# Side-chain choices in a minibinder against an echinoderm IMP2-like protein

A tryptophan on a loop stands out in this site, which is otherwise built from helices and strands. The target is an IMP2-like protein from Echinodermata, possibly just one domain of it, and the binder is a two-helix design of 63 residues. All structures and binding outcomes here are computed, with no experiment behind them.

Target sequence: MAGIALRFLRSSGNLIGRFGAYSAILYCTAHCISEYALDFTKCTGPSMQPTIENNDIVLTEHISTKFFNRVDKGDVVVLRSPMDPTQFLCKRVVGMEFDEVPGNRWKFLRTKNVPKGHIWIEGDNSSNSTDSREFGPVPLAMVRGRAVLRVWPWERRGYLAPQPASR

Starting binder: SHNLMALYLSMDIIAQGMIGEVEEKMKKAKSEEDKLENEFQKQILKGIRDMIAEALDEHAAAN

Predicted complex (target, then binder):
Amino acid sequence: MAGIALRFLRSSGNLIGRFGAYSAILYCTAHCISEYALDFTKCTGPSMQPTIENNDIVLTEHISTKFFNRVDKGDVVVLRSPMDPTQFLCKRVVGMEFDEVPGNRWKFLRTKNVPKGHIWIEGDNSSNSTDSREFGPVPLAMVRGRAVLRVWPWERRGYLAPQPASR
Amino acid sequence: SHNLMALYLSMDIIAQGMIGEVEEKMKKAKSEEDKLENEFQKQILKGIRDMIAEALDEHAAAN
């Protein structure tokens, strides 16, 4: 009995050690990749429903924004909030620089031209989204990356709808 | 900026793979001691996965 108990304790220690080592290696690899290429972002709030549900975790790529300084219409982007730069928002690009977009929330504005170096973003849930209709066009520099894939909850993993927003 | 989520997802992937390894060992187990050891290891890993899932759900609700 004592010998069996010692075997199980040693075996359990080896199991936990292996789990820790593999987890650390995978995490450090993912962390290094996140500095240059990919990151995980939690999207909270109803503004991107049904494309992104509250508390979905999405895979965000940085290559388009960091190395090419470009996004396209229809992309879902993660960006710093213009109203609170300590927070991140997840919204869809509706307009690119120089595009003419309607001012949906401002009755006295017929259209807006997006300034150079800016984008126009809107949430997919238009009735419940604080976006460019409230705070105007956003500098491209505030964009952290482009969200491409939902990875959690695991049951709902898949590509995000890459459809262009309607003009 | 969401390194904690990346950590938990990495841990869950590893735990899933290790459960698979233990299940293969259970198919080959011949002694009562080996069967008991493998079942104990499987329960440890399942417990780890349950804690990871709870942590991911709590973190999502907090943000």
């Amino acid at each position: 009995m004592a010998g069996i108990a010692l075997r199980f304790l040693r075996s359990s220690g080896n199991l936990i050690g292996r789990f820790g080592a593999y987890s650390a290696i995978l995490y450090c690899t993912a962390h290094c990749i996140s500095e240059y290429a990919l990151d995980f972002t939690k999207c909270t709030g109803p503004s991107m429903q049904p494309t992104i549900e509250n508390n979905d975790i999405v895979l965000t790529e940085h290559i388009s924004t960091k190395f090419f300084n470009r996004v396209d219409k229809g992309d879902v982007v993660v960006l710093r909030s213009p109203m609170d730069p300590t927070q991140f928002l997840c919204k869809r690009v509706v307009g690119m620089e120089f595009d003419e977009v309607p001012g949906n929330r401002w009755k006295f504005l017929r259209t807006k031209n997006v300034p150079k170096g800016h984008i126009w973003i809107e949430g997919d849930n238009s009735s419940n989204s604080t976006d460019s209709r409230e705070f105007g066009p956003v500098p491209l520099a505030m964009v952290r990356g482009r969200a491409v894939l939902r990875v959690w909850p695991w049951e709902r993993r898949g590509y995000l709808a890459p459809q262009p927003a309607s003009r | 900026s969401h390194n904690l989520m990346a950590l938990y997802l990495s841990m869950d992937i590893i735990a899933q793979g290790m459960i698979g390894e233990v299940e293969e060992k259970m198919k080959k187990a011949k002694s009562e001691e080996d069967k008991l050891e493998n079942e104990f290891q499987k329960q440890i890993l399942k417990g780890i996965r349950d804690m990871i899932a709870e942590a991911l759900d709590e973190h999502a609700a907090a943000n």

Each trial mutates the running best, initially the starting binder, and is compared with it. Mutated residues always belong to the binder.

## Trial 1: Gln41 to Asp and Asp50 to Glu

Taken together, Gln41 to Asp and Asp50 to Glu are predicted to make binding far weaker. On helix 2, Gln41 hydrogen bonds to target Ser11 and rests against target Leu15, while Asp50 has no lasting contact. The variant cannot be placed reliably on the target. The shorter Asp41 may fail to reach Ser11, but this pair cannot separate the two effects, and neither mutation is kept.

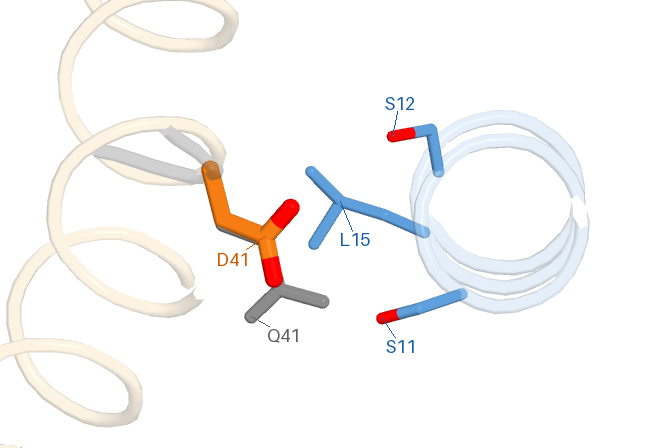
Gln41 to Asp, overlaid on the earlier pose, with the old side chain gray, the new one orange and target Ser11, Ser12 and Leu15 blue. Throughout, dashed lines are the polar contacts of just the one model drawn; the text goes by what most predictions agree on, which may be fewer bonds.

## Trial 2: Ala15 to Ile and Met18 to Phe

The binder is modified through Ala15 to Ile and Met18 to Phe, and its predicted affinity falls sharply. Both original helix 1 residues touch target Phe19, and Met18 also meets target Leu15 and Arg18. No dependable bound structure emerges afterward. A branched isoleucine and a rigid ring may crowd a space that suits a methyl group and a flexible chain. The pair is dropped.

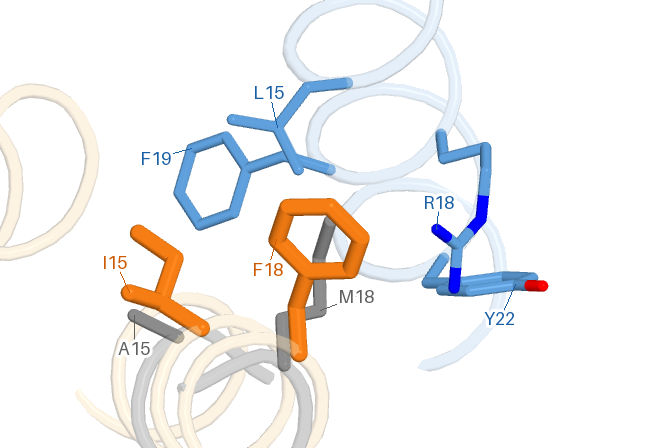
Ala15 to Ile and Met18 to Phe, overlaid on the earlier pose beside target Leu15, Arg18, Phe19 and Tyr22.

## Trial 3: Leu36 to Glu

Bearing Leu36 to Glu, the binder is expected to bind much less strongly. Leu36, on helix 2, lies against target Phe8, whereas the glutamate variant has no trustworthy placement. The likely cost is trading a hydrophobic partner for that ring for a charge that prefers water. Leucine stays.

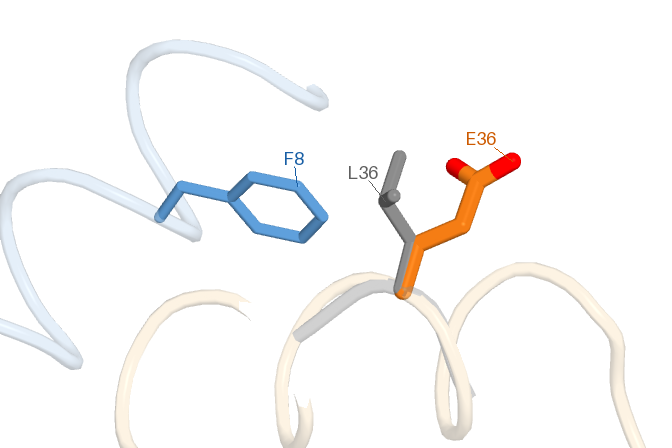
Leu36 to Glu, overlaid on the earlier pose beside target Phe8.

## Trial 4: Asp12 to Phe and Ile13 to Phe

In the variant with Asp12 to Phe and Ile13 to Phe, predicted recognition of the target improves over the running best. On helix 1, Asp12 only grazes target Trp152, but Phe12 lies against both it and the loop tryptophan, Trp154. Phe13 keeps isoleucine's contact with target Leu26 and also reaches Trp154.

Elsewhere, binder Met5, Leu9 and Ile52 pick up target Phe40, Val151 and Phe19, respectively, while binder Met5 and His59 let go of target Lys42. Covering the tryptophans with aromatic rings plausibly explains the gain, though neither mutation can claim it alone. Both carry forward.

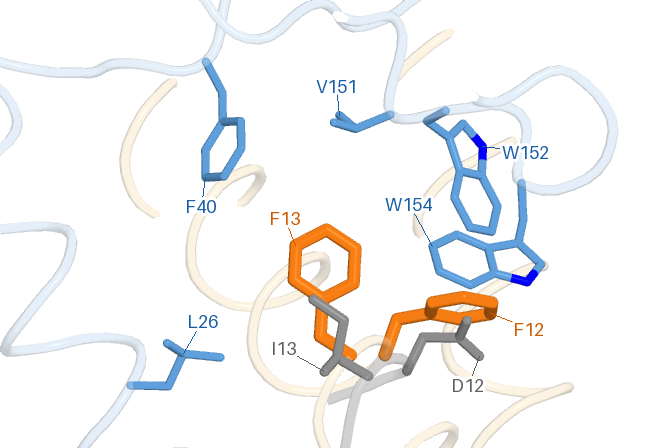
Asp12 to Phe and Ile13 to Phe with target Leu26, Phe40, Val151, Trp152 and Trp154.

## Trial 5: Leu7 to Tyr and Leu36 to Gln

The thing to know about Leu7 to Tyr with Leu36 to Gln is that the pair greatly weakens the modelled interaction. On helix 1, Tyr7 meets target Tyr27 as leucine does, but Gln36 hardly reaches target Phe8. Alongside trial 3, this suggests that position 36 needs a hydrophobic side chain, although the tyrosine may share the blame. Neither is retained.

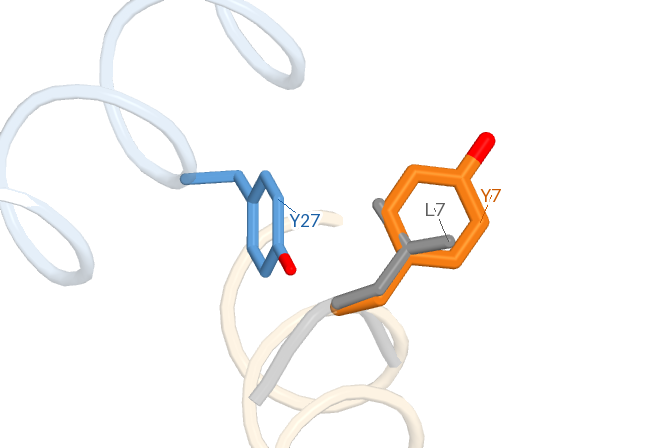
Leu7 to Tyr beside target Tyr27.

## Trial 6: Leu9 to Glu and Ala60 to Val

Taken together, Leu9 to Glu and Ala60 to Val are predicted to loosen binding severely. Leu9, on helix 1, sits among target Phe40, Val151 and Trp152, and Ala60, late in helix 2, has a backbone hydrogen bond with target Lys42. The variant's position on the target is uncertain. Burying a charge in that hydrophobic patch is the natural suspect, but the valine is not tested separately. Both are set aside.

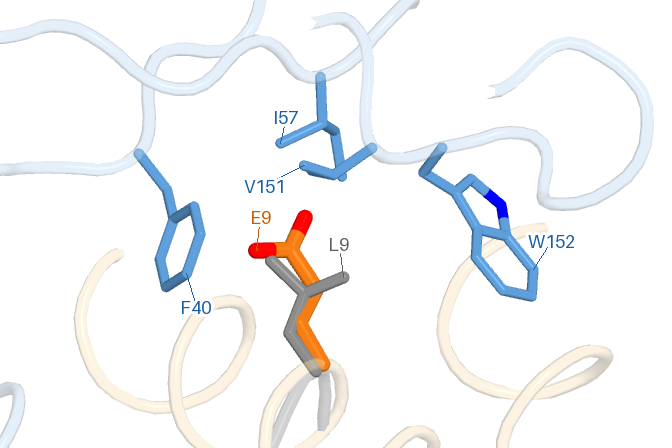
Leu9 to Glu, overlaid on the earlier pose among target Phe40, Ile57, Val151 and Trp152.

## Trial 7: Leu9 to Gly and Ile52 to Phe

Here the binder changes through Leu9 to Gly and Ile52 to Phe, and its computed affinity drops steeply. In the running best, Leu9 fills the patch just described and Ile52, on helix 2, touches target Phe19. The variant yields no convincing complex. Glycine removes a side chain and tends to destabilize helices, while phenylalanine could crowd its neighbors, so either might contribute. Neither carries forward.

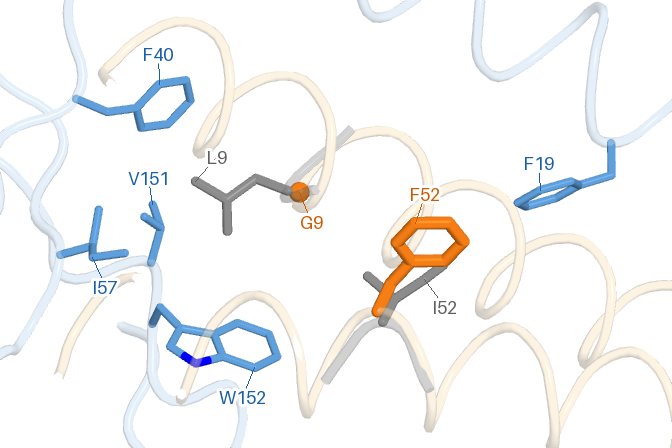
Leu9 to Gly and Ile52 to Phe with target Phe19, Phe40, Ile57, Val151 and Trp152.

## Trial 8: Leu56 to Pro and Ala60 to Lys

Bearing Leu56 to Pro and Ala60 to Lys, the binder is predicted to bind far less strongly. Beforehand, Leu56 leans on target Trp152 and Ala60 has its backbone bond with target Lys42. The new contacts cannot be assigned with confidence. Proline may disrupt helix 2, and the added lysine may be repelled by Lys42. The running best stands.

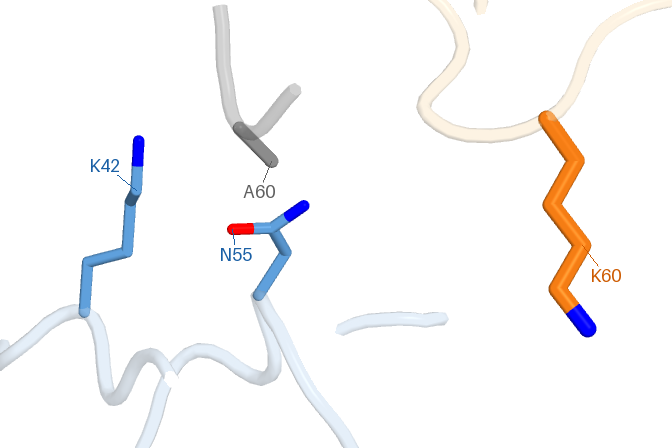
Ala60 to Lys, overlaid on the earlier pose near target Lys42 and Asn55.

## Trial 9: Gln41 to Asp

In the Gln41 to Asp variant, computed recognition is far poorer than in the running best. As in trial 1, no reliable bound arrangement appears, but now this mutation is sufficient by itself. Aspartate is probably too short to keep glutamine's hydrogen bond to target Ser11, and its charge would sit poorly beside target Leu15. Glutamine stays.

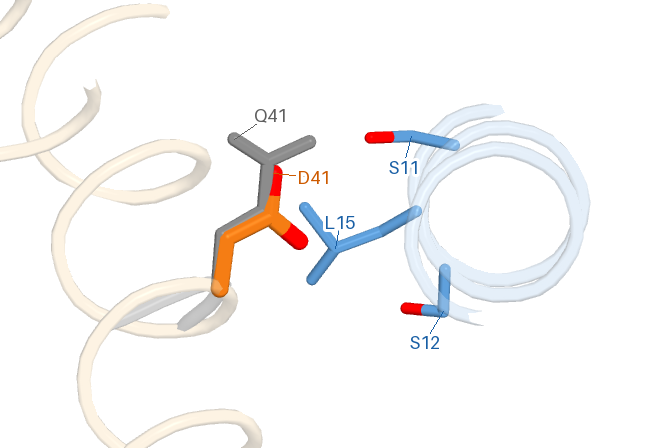
Gln41 to Asp, overlaid on the earlier pose near target Ser11, Ser12 and Leu15.

## Trial 10: Ile48 to Leu

The thing to know about Ile48 to Leu is that it leaves predicted binding about the same. Either side chain reaches from helix 2 to target Phe19, suggesting that this spot tolerates different branching at the same hydrophobic size. The running best keeps isoleucine.

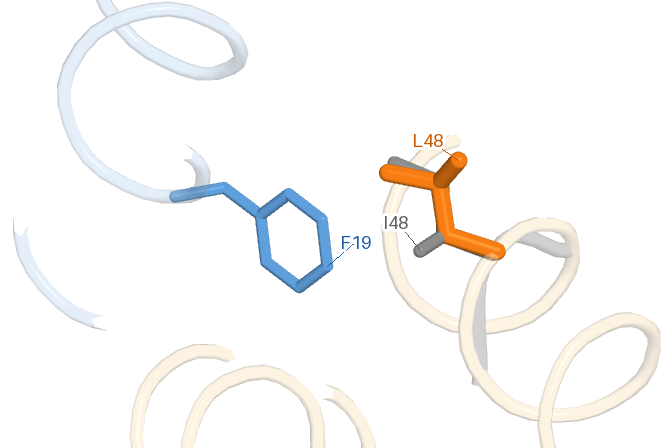
Ile48 to Leu beside target Phe19.

## Trial 11: Leu7 to Ile and Phe12 to Tyr

Taken as a pair, Leu7 to Ile and Phe12 to Tyr are expected to make binding less tight. Position 7 still meets target Tyr27, and position 12 still meets target Trp152 and Trp154. The losses are nearby: binder Leu9, Phe13 and Gln16 part from target Val151, Leu26 and Trp154, respectively. The new branching or the added hydroxyl may nudge helix 1 out of place. Both mutations are dropped.

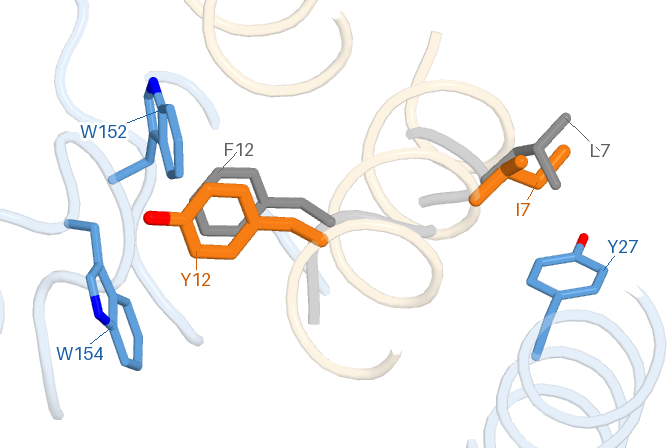
Leu7 to Ile and Phe12 to Tyr with target Tyr27, Trp152 and Trp154.

## Trial 12: Gly20 to Lys

The binder is altered through Gly20 to Lys, and its predicted affinity holds roughly steady. Neither residue makes a persistent target contact from this helix 1 position, which probably explains the indifference. Glycine remains.

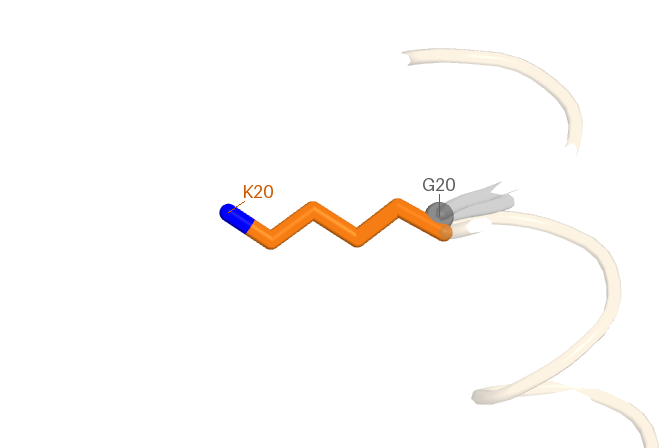
Gly20 to Lys, with no target residue close enough to draw.

## Trial 13: Gln16 to Ile

Bearing Gln16 to Ile, the binder has essentially unchanged predicted binding strength. Both side chains touch target Trp154 from helix 1, and the variant loses the contact between binder Ala15 and target Phe19. Extra hydrophobicity near a tryptophan apparently does not guarantee a gain. Glutamine is retained.

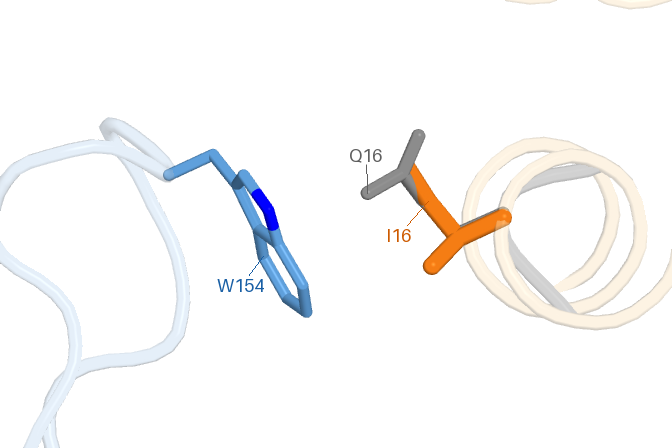
Gln16 to Ile beside target Trp154.

## Trial 14: Ala6 to Met

In the Ala6 to Met variant, predicted recognition is greatly improved over the running best. Early in helix 1, alanine touches target Tyr27 and Phe40. Methionine keeps Tyr27 and, in this model, exchanges Phe40 for target Ala30 and His31, while binder Leu9 slips off target Val151. The long, flexible chain seems to fill space along the target helix that alanine leaves empty. Met6 joins the running best.

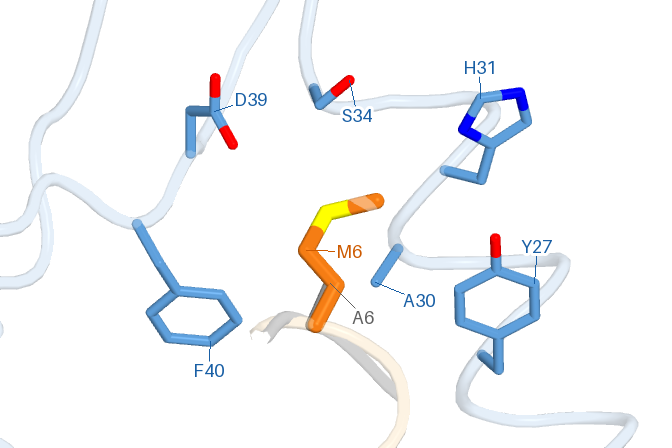
Ala6 to Met with target Tyr27, Ala30, His31 and Phe40.

## Trial 15: Ser10 to Thr

What matters about Ser10 to Thr is that it leaves modelled binding much as it is. Both residues lie against target Leu26 and Tyr27 from helix 1, so the extra methyl group appears to fit. Binder Leu9 gains a contact with target Ile57, without evident benefit. Serine stays.

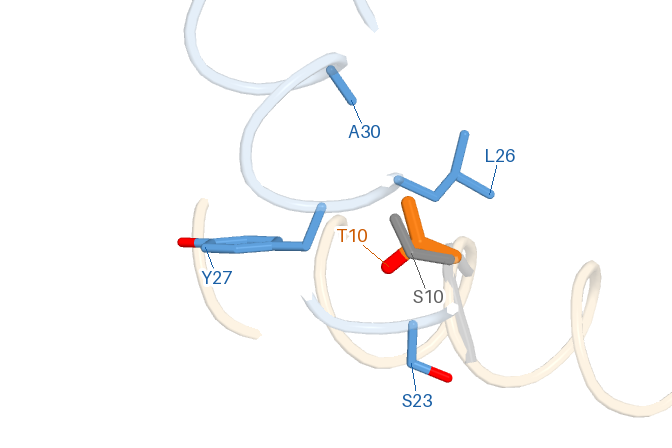
Ser10 to Thr with target Ser23, Leu26, Tyr27 and Ala30.

## Trial 16: Met6 to Phe

Taken alone, Met6 to Phe is predicted to make binding far less tight. The ring keeps target Tyr27 and Ala30, loses His31, and adds target Ser34, Asp39 and Phe40. These broader contacts do not readily explain so large a drop. Alanine also misses His31, so reaching it may matter, or a rigid ring may fit awkwardly where methionine can bend. Methionine is kept.

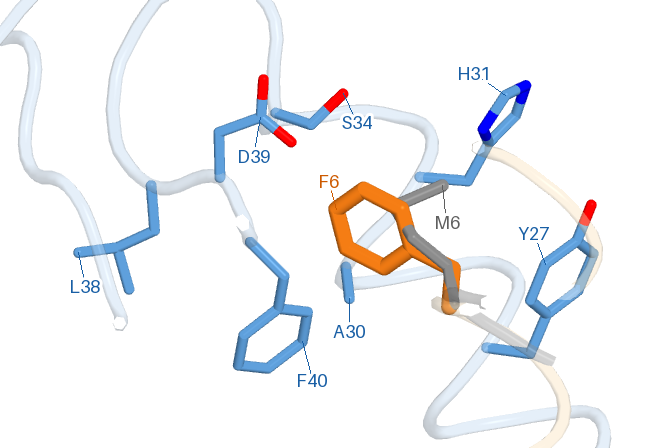
Met6 to Phe with target Tyr27, Ala30, His31, Ser34, Asp39 and Phe40.

## Trial 17: Ala60 to Ile

The binder is modified through Ala60 to Ile, and its predicted affinity rises. Isoleucine preserves the backbone hydrogen bond with target Lys42 and adds contacts with target Asn55 and Ile57. Binder Leu9 also reaches Ile57. The larger hydrophobic side chain probably seats the end of helix 2 more snugly against the target's strands, and it is carried forward.

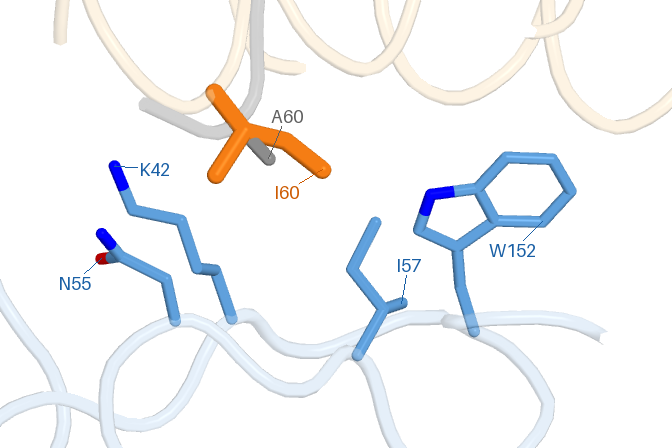
Ala60 to Ile with target Lys42, Asn55, Ile57 and Trp152.

## The resulting design and what the target wants

The best design overall combines Ala6 to Met, Asp12 to Phe, Ile13 to Phe and Ala60 to Ile. It is predicted to bind far better than the start, with a confidently modelled interface.

Final binder: SHNLMMLYLSMFFIAQGMIGEVEEKMKKAKSEEDKLENEFQKQILKGIRDMIAEALDEHIAAN

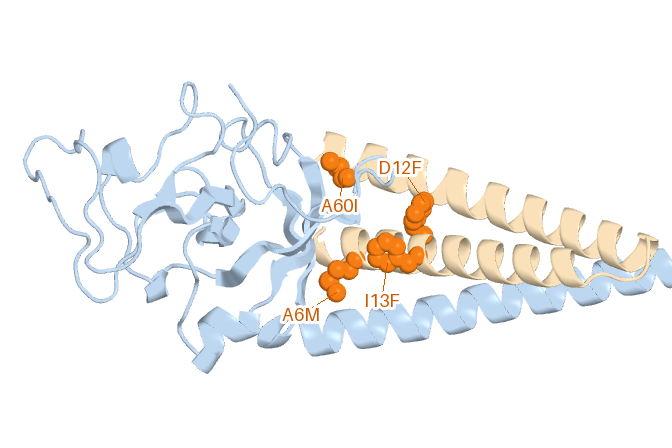
The final complex, with the target pale blue, the binder pale orange and side chains that differ from the start as orange spheres.

The predictions favor methionine at binder position 6, against target Tyr27, Ala30 and His31, over either alanine or phenylalanine. They also favor phenylalanines at 12 and 13, introduced together, around the target's tryptophans, and isoleucine at 60 beside target Asn55 and Ile57.

Single mutations support keeping binder Leu36 against target Phe8 and binder Gln41 within reach of target Ser11, and avoiding acidic replacements at both. Paired mutations give less direct support for binder Leu9 and Leu56 near target Trp152, and for binder Ala15 and Met18 near target Phe19. The final model also has salt bridges from binder Glu21 to target Arg18 and from binder Glu33, Asp34 and Glu37 to target Arg7, though no trial tests them.

The swaps tried at binder positions 10, 16, 20 and 48 make little predicted difference. With the caution that paired mutations require, the predictions argue against charge or glycine at 9, added bulk at 15 and 18, isoleucine at 7 with tyrosine at 12, and proline at 56 with lysine at 60.